# Nanobody design against a DUF6916 domain-containing protein

The target was a DUF6916 domain-containing protein from Pseudomonadota.

Target sequence: MSQIPTFEQFERQLGQPWTLRWDEGEGLAITLVEVAEGTAMNARYQCYDAVFAQPPGVQMPQHVYRLCSPEGDEWDVMLTPIGPDQEGDCHLLQALFHVKRPKPVGTHP

Starting nanobody, numbered sequentially along the chain: QLQLVESGGGLVQAGGSLRLSCTASGSAYNMGWFRQGPGKEREFVAYIYVRGGTTYYADSVKGRFTISRDNAKNTLYLQMNSLKSEDTAVYYCAALTKYRGRYRYVWGKGTRVTVSS

In silico complex, binder last:
Amino acid sequence: MSQIPTFEQFERQLGQPWTLRWDEGEGLAITLVEVAEGTAMNARYQCYDAVFAQPPGVQMPQHVYRLCSPEGDEWDVMLTPIGPDQEGDCHLLQALFHVKRPKPVGTHP
Amino acid sequence: QLQLVESGGGLVQAGGSLRLSCTASGSAYNMGWFRQGPGKEREFVAYIYVRGGTTYYADSVKGRFTISRDNAKNTLYLQMNSLKSEDTAVYYCAALTKYRGRYRYVWGKGTRVTVSS
Repeated sequence: MSQIPTFEQFERQLGQPWTLRWDEGEGLAITLVEVAEGTAMNARYQCYDAVFAQPPGVQMPQHVYRLCSPEGDEWDVMLTPIGPDQEGDCHLLQALFHVKRPKPVGTHP
Repeated sequence: QLQLVESGGGLVQAGGSLRLSCTASGSAYNMGWFRQGPGKEREFVAYIYVRGGTTYYADSVKGRFTISRDNAKNTLYLQMNSLKSEDTAVYYCAALTKYRGRYRYVWGKGTRVTVSS
């Protein structure tokens, strides 16, 4: 049903391991470290992001990944590297969502 | 800044057991054990997530090693059973923390484990 994770789904699993897959392999455990709402363009939209920490020294590129929640839900989500400190070994991936809020059925016409 | 102090390393015969400890000076998102054997790259051993307590293990240690945490003491444990010579390594404690707005892995100095046959 859902094509993207909801803000609540991220919020409830903050600090928990999520699994990132890009092929048939075992994937990569990543840690959800940040979930935040941002400013949407207007009231019909919502904006939120999730930030994940990768294991030490791991640097995955920007890609559309299969993201698996601790509860077993899965989505195809674009994750983008965001600039880590060059001296650090903790690299971050960000998912950003800016989507229309659902409209109740029958209100449009 | 977060500090990690490992202990519990030593010499043990193959088939034996050893328990490592790591005491953290503060909170972290997750904590884990890594090891570096002679002439080898550092490798993952086990993680535990502070929220929820989910654990992960490298395939080479599944069923033999158990990671656990005492939240009240900020102490991470690694129970190592059925030890093999290939488990010989320096074992490092690591933790994911946030410091001054940046996410960092903090590392202990390591504790040596030698498994003799």

All structures and binding outcomes described here were computed, not measured.

## The three binding loops

Round 1 tested Y105H in the binder's third loop, CDR3, and the predicted interaction lost much of its strength against the starting design. Y105 had hydrogen-bonded to the backbone of target Q54 while lying against P55, P56, D89 and C90. The histidine variant could not be placed reliably, suggesting that a smaller, more polar ring was a poor substitute there.

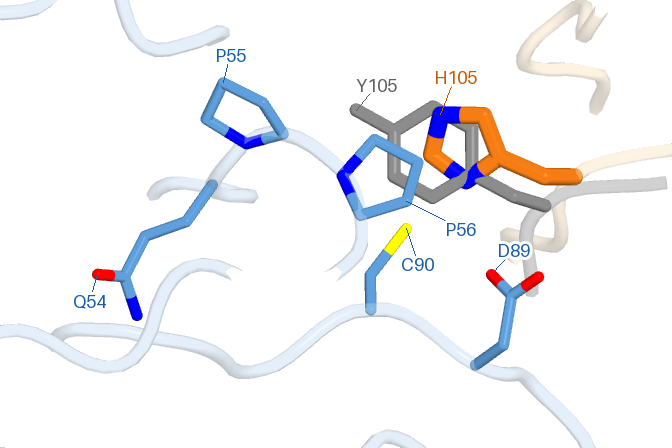
Y105H beside target Q54, P55, P56, D89 and C90, with the old side chain in gray, the new one in orange and target residues in blue. These views use one predicted model apiece and draw its polar contacts as dashes; a bond that most other predictions lack is treated as absent in the text.

Under N30P+Y103H in round 2, predicted affinity fell sharply. Binder N30, in CDR1, had hydrogen-bonded to target T31, while Y103, in CDR3, had covered target V33 and L92 and hydrogen-bonded to E34. No dependable binding mode emerged. Either the loss of the asparagine amide or the more polar ring could have been responsible.

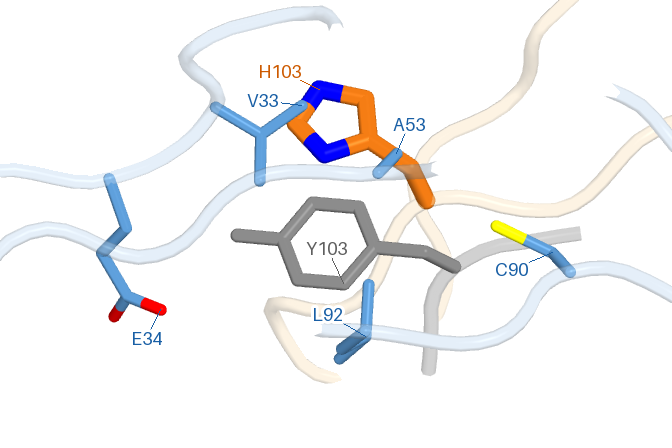
Y103H overlaid on the earlier pose, near target V33, E34 and L92.

In round 3, the R51A+R104L variant was predicted to bind more tightly than the starting design, and it became the current lead. In CDR2, R51 had hydrogen-bonded to the backbone of target L14, whereas alanine only grazed Q16. In CDR3, R104 had brushed target E87 and C90, and leucine kept only the light touch on C90. These contacts did not explain the gain, and neither substitution could be credited alone.

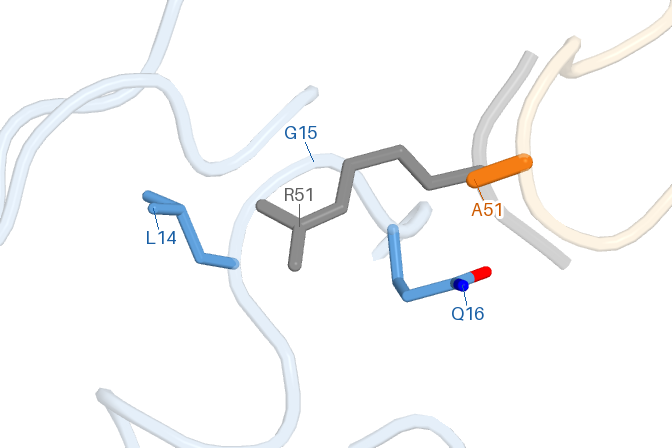
R51A beside target L14, G15 and Q16.

Round 4 examined Y29K in CDR1, and the result was a large loss of predicted binding relative to the current lead. Y29 had rested on target V33, but the lysine variant found no convincing placement. A flexible, charged side chain was probably a poor replacement for a ring against the nonpolar valine.

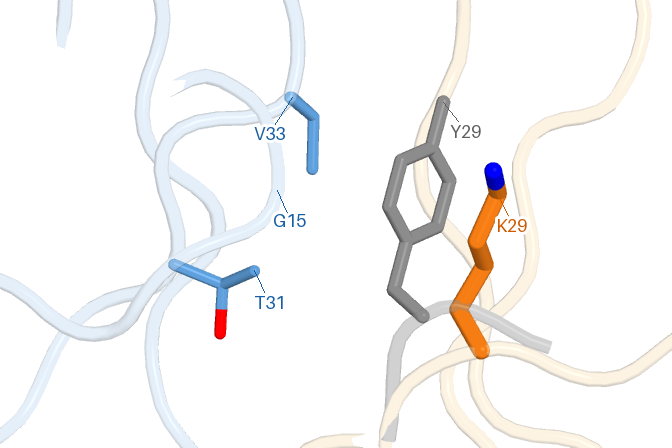
Y29K overlaid on the earlier pose, near target G15, T31 and V33.

With Y29L in round 5, the modelled interaction lost strength against the current lead. Leucine made no lasting contact where tyrosine had met target V33, and the hydrogen bond from binder Y103 to target E34 also disappeared. Nonpolar character alone thus seemed insufficient at position 29, where the reach and flat face of a ring may have mattered.

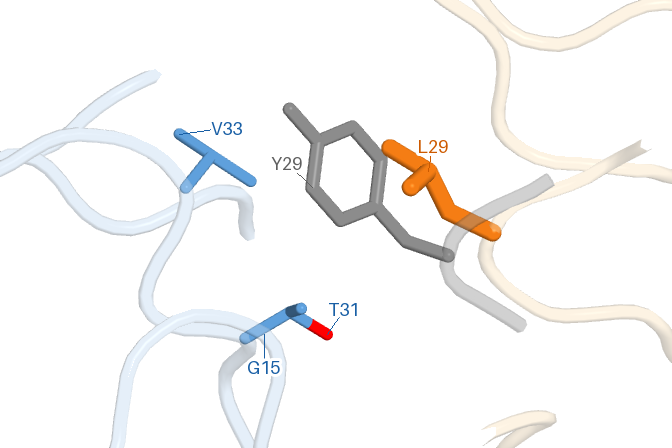
Y29L beside target G15, T31 and V33.

Under Y56L+L104R in round 6, computed affinity dropped steeply. Binder Y56, at the end of CDR2, had lain across target P17 and A29, while L104 had scarcely reached target C90. The variant's position on the target was uncertain. Aromatic rings often stack well on proline, so losing Y56 was a plausible cause, but its effect could not be separated from the return of R104.

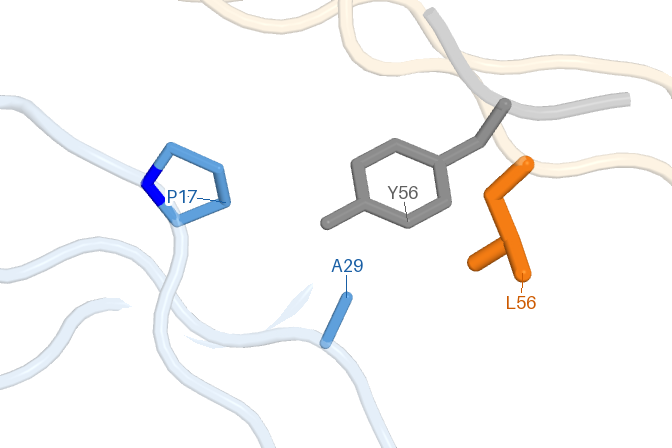
Y56L beside target P17 and A29.

## The patch around target V33

In round 7, the Y103F variant was predicted to form a tighter complex than the current lead, and the substitution was carried forward. In the preceding model, Y103 had hydrogen-bonded to target E34 and the backbone of V33. Phenylalanine gave up both bonds but kept the packing on V33 and L92. A hydroxyl must shed water to enter an interface, and here its bonds may not have repaid that cost.

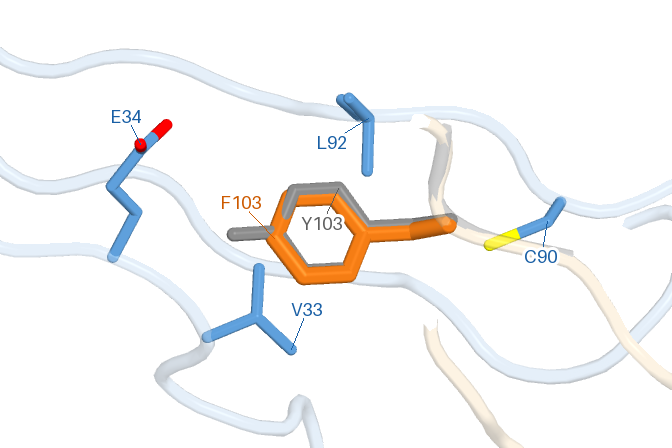
Y103F among target V33, E34, C90 and L92.

Round 8 examined Y29F+A51Q, and the result was a gain in predicted binding, so both substitutions joined the current lead. F29 lay against target G15 and V33, as tyrosine had in the preceding model. Q51 retained the backbone hydrogen bond to target Q16 that alanine had by then formed. The unchanged contacts revealed neither why the pair helped nor which member mattered.

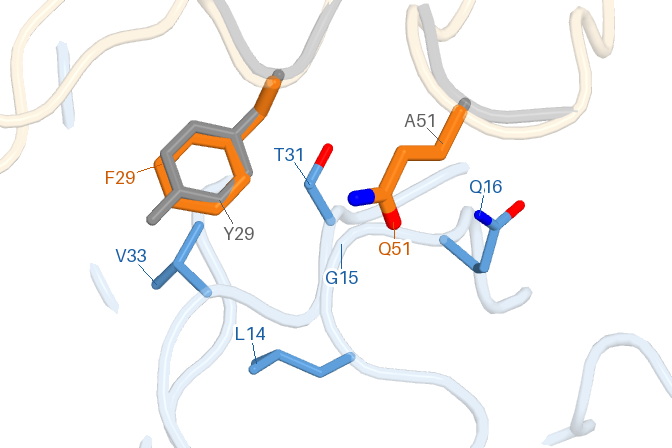
Y29F+A51Q with target L14, G15, Q16, T31 and V33.

## The rim of the interface

With R102V in round 9, the predicted interaction became far weaker than that of the current lead. R102, in CDR3, had only skimmed target P84, yet the valine variant could not be positioned with confidence. So light a contact did not account for the loss. Arginine may have supported the loop's shape or complemented the acidic target residues nearby.

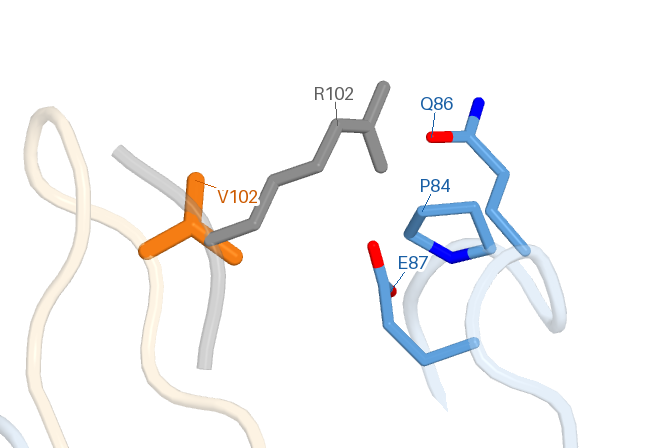
R102V overlaid on the earlier pose, near target P84, Q86 and E87.

Under R102H in round 10, predicted affinity again went down sharply. Histidine made closer contact than arginine had, hydrogen-bonding to target D85 and lying against D85 and E87. However, target D89 lost both its packing with binder Y105 and its hydrogen bond with binder W107. The new contacts at the rim apparently came at the expense of more valuable ones.

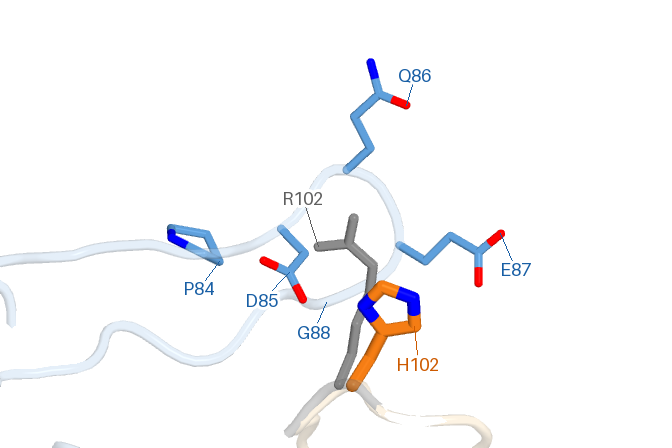
R102H beside target P84, D85, Q86, E87 and G88.

In round 11, the Q51I variant was expected to bind about as tightly as the current lead, which kept its glutamine. Isoleucine lacked the backbone hydrogen bond to target Q16 and made only glancing contact with L14 and Q16. This suggested that neither that bond nor the glutamine amide was essential.

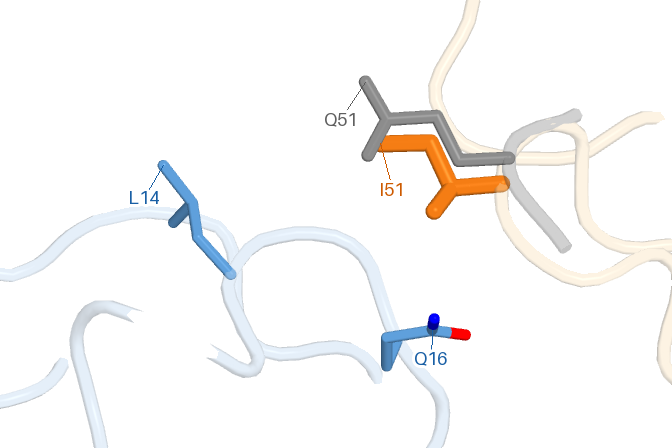
Q51I beside target L14 and Q16.

Round 12 examined Q51D+L104F, and the result was a large predicted loss relative to the current lead. Q51 had made its backbone bond to target Q16 and L104 had lightly met target C90, but the variant gave no trustworthy arrangement for comparison. The negative charge at 51, the greater bulk at 104, or both could have been unfavorable.

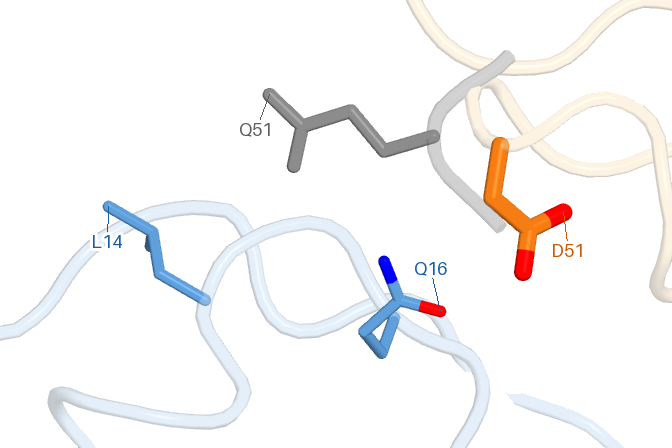
Q51D overlaid on the earlier pose, near target L14 and Q16.

## The CDR3 face and its neighbors

With F29L+F103Y in round 13, the modelled interaction lost a great deal of strength against the current lead. L29 still reached target V33 but no longer G15. Y103 regained its hydrogen bond to the backbone of target V33, yet lacked the packing that F103 had made with E34 and L92. Rounds 5 and 7 suggested that both substitutions contributed, although their shares were unknown.

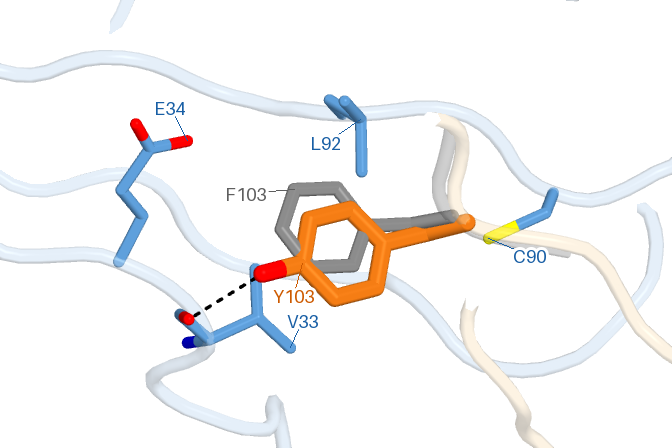
F103Y among target V33, E34, C90 and L92.

Under L96Y+F103I in round 14, computed affinity fell far below that of the current lead. L96, near the start of CDR3, had fitted against target T31 and A53, and F103 against target V33, E34 and L92. No reliable complex was obtained. Tyrosine may have crowded the first site, or the shorter, branched isoleucine may have left the second underfilled.

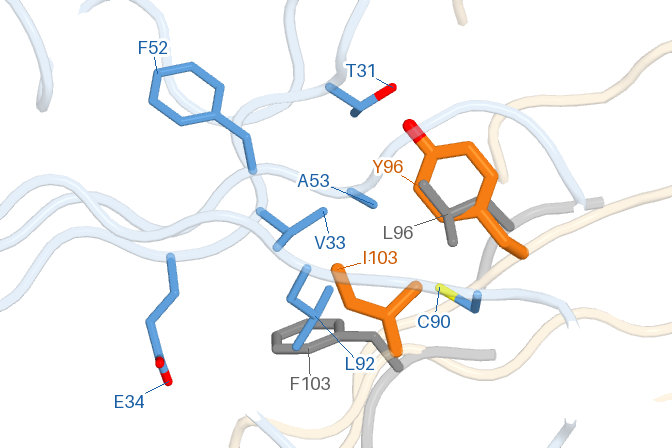
L96Y+F103I overlaid on the earlier pose, near target T31, V33, E34, A53 and L92.

In round 15, the F103V+Y105F variant was predicted to bind much less tightly than the current lead. Valine removed the ring that had covered target V33 and L92, and phenylalanine removed the hydroxyl available to bond with the backbone of target Q54. The variant had no well-defined placement. Because the substitutions came together, the value of the Y105 hydroxyl remained unresolved.

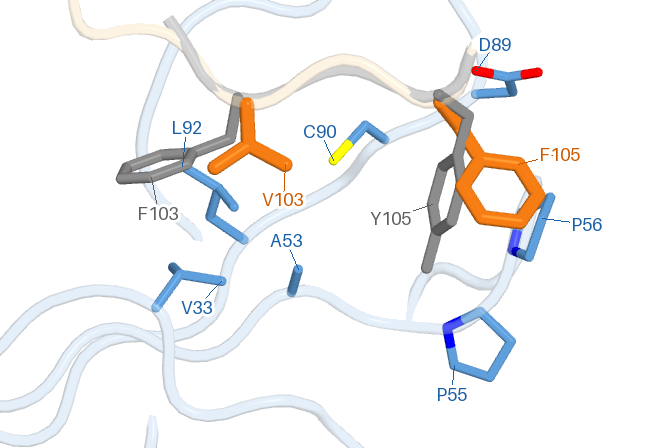
F103V+Y105F overlaid on the earlier pose, near target V33, P55, P56, D89, C90 and L92.

Round 16 examined Y56F+Y105R, and the result was a heavy loss of predicted binding. Y56 had covered target P17 and A29, and Y105 had nestled among target Q54, P55, P56, D89 and C90. The new contacts could not be established. Since phenylalanine preserved the ring at 56, the arginine was the likelier cause, though neither substitution was tested alone.

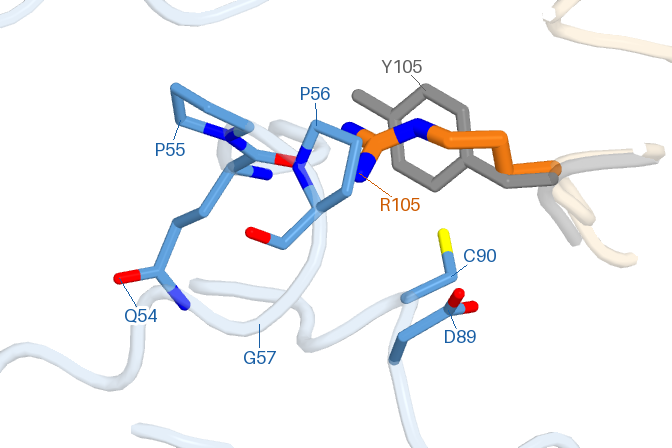
Y105R overlaid on the earlier pose, near target Q54, P55, P56, D89 and C90.

With L104R+Y105R in round 17, the computed interaction was much weaker than that of the current lead. R104 lost the light touch on target C90, while R105 left the prolines and formed salt bridges with target D85 and D89. The whole binder shifted, bringing its R42 to target D89 and its F44 and Y47 onto target P56. Meanwhile, binder F29 left target V33, and binder Y49 lost its packing on target Q16 and its hydrogen bond to T31. The new salt bridges evidently did not compensate for the disrupted fit.

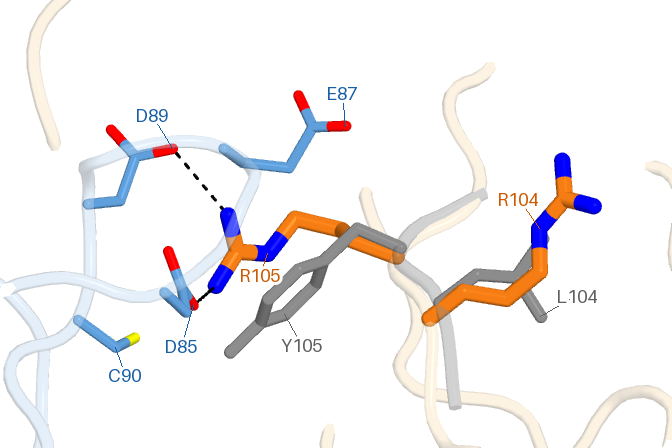
L104R+Y105R near target D85, E87, D89 and C90, with the earlier binder laid onto the new pose.

## The surfaces at target P17 and C90

Under T54L in round 18, predicted affinity declined steeply. Both threonine and leucine at this CDR2 position rested on target P17, so the contacts offered no explanation. The small, polar threonine may have suited the local shape of the loop better.

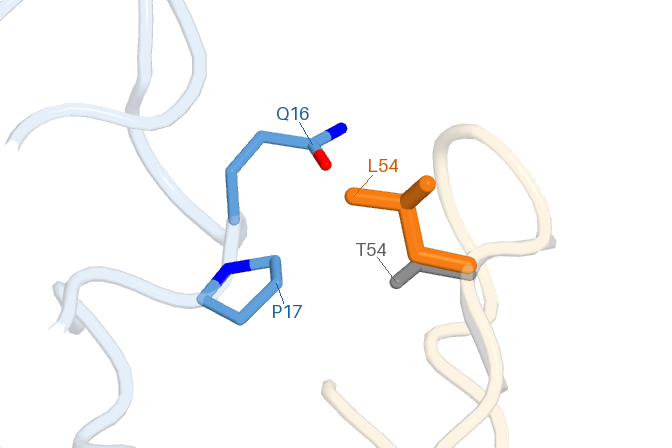
T54L beside target Q16 and P17.

In round 19, the L104Y variant was predicted to bind less tightly than the current lead. Tyrosine, like leucine, hardly engaged target C90. Elsewhere, binder K98 gained a salt bridge with target E34, while binder F29 lost contact with target G15. The larger side chain may therefore have acted indirectly, by altering how the loops sat on the target.

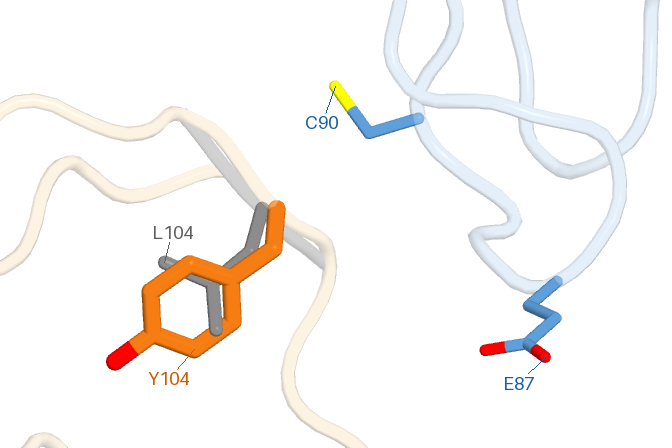
L104Y beside target E87 and C90.

## The interface as a whole

The best design was the lead established in round 8. It differed from the start by Y29F+R51Q+Y103F+R104L, was predicted to bind far more strongly, and had a confidently modelled interface.

Final sequence: QLQLVESGGGLVQAGGSLRLSCTASGSAFNMGWFRQGPGKEREFVAYIYVQGGTTYYADSVKGRFTISRDNAKNTLYLQMNSLKSEDTAVYYCAALTKYRGRFLYVWGKGTRVTVSS

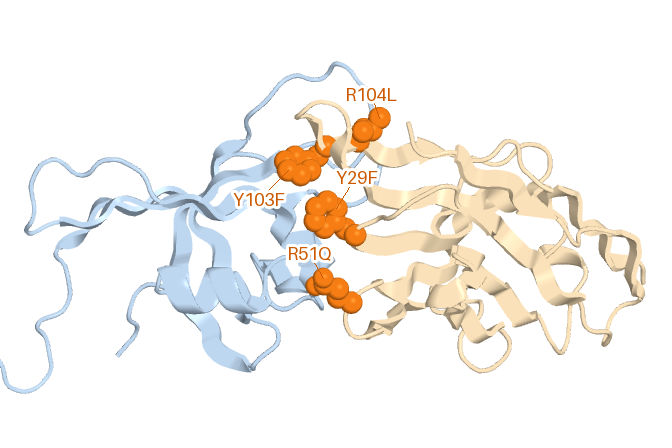
The whole final complex, with the target in pale blue, the binder in pale orange and the side chains that differ from the start as orange spheres.

The predictions favored a binder that laid aromatic rings on the target's nonpolar patches. They called for a ring at position 29 against target G15 and V33, phenylalanine at 103 over target V33, E34 and L92, and tyrosine at 105 beside target P55 and P56, bonded to the backbone of Q54. Small threonine was preferred to leucine at 54, against target P17.

Binder N30, Y56 and L96 supplied a hydrogen-bonding amide, a further ring and aliphatic packing, although each was changed only as part of a pair. Binder F34 and W107 against target P56, and binder Y49 across target Q16, P17 and T31, completed the interface and were never varied. At the rim, the predictions favored arginine at 102 despite its slight contact, preferred leucine to tyrosine at 104, and accepted glutamine or isoleucine at 51.

They argued against replacing the contact rings with charged, aliphatic or smaller polar side chains, against restoring the hydroxyl at 103, and against gaining hydrogen bonds or salt bridges at the cost of established packing.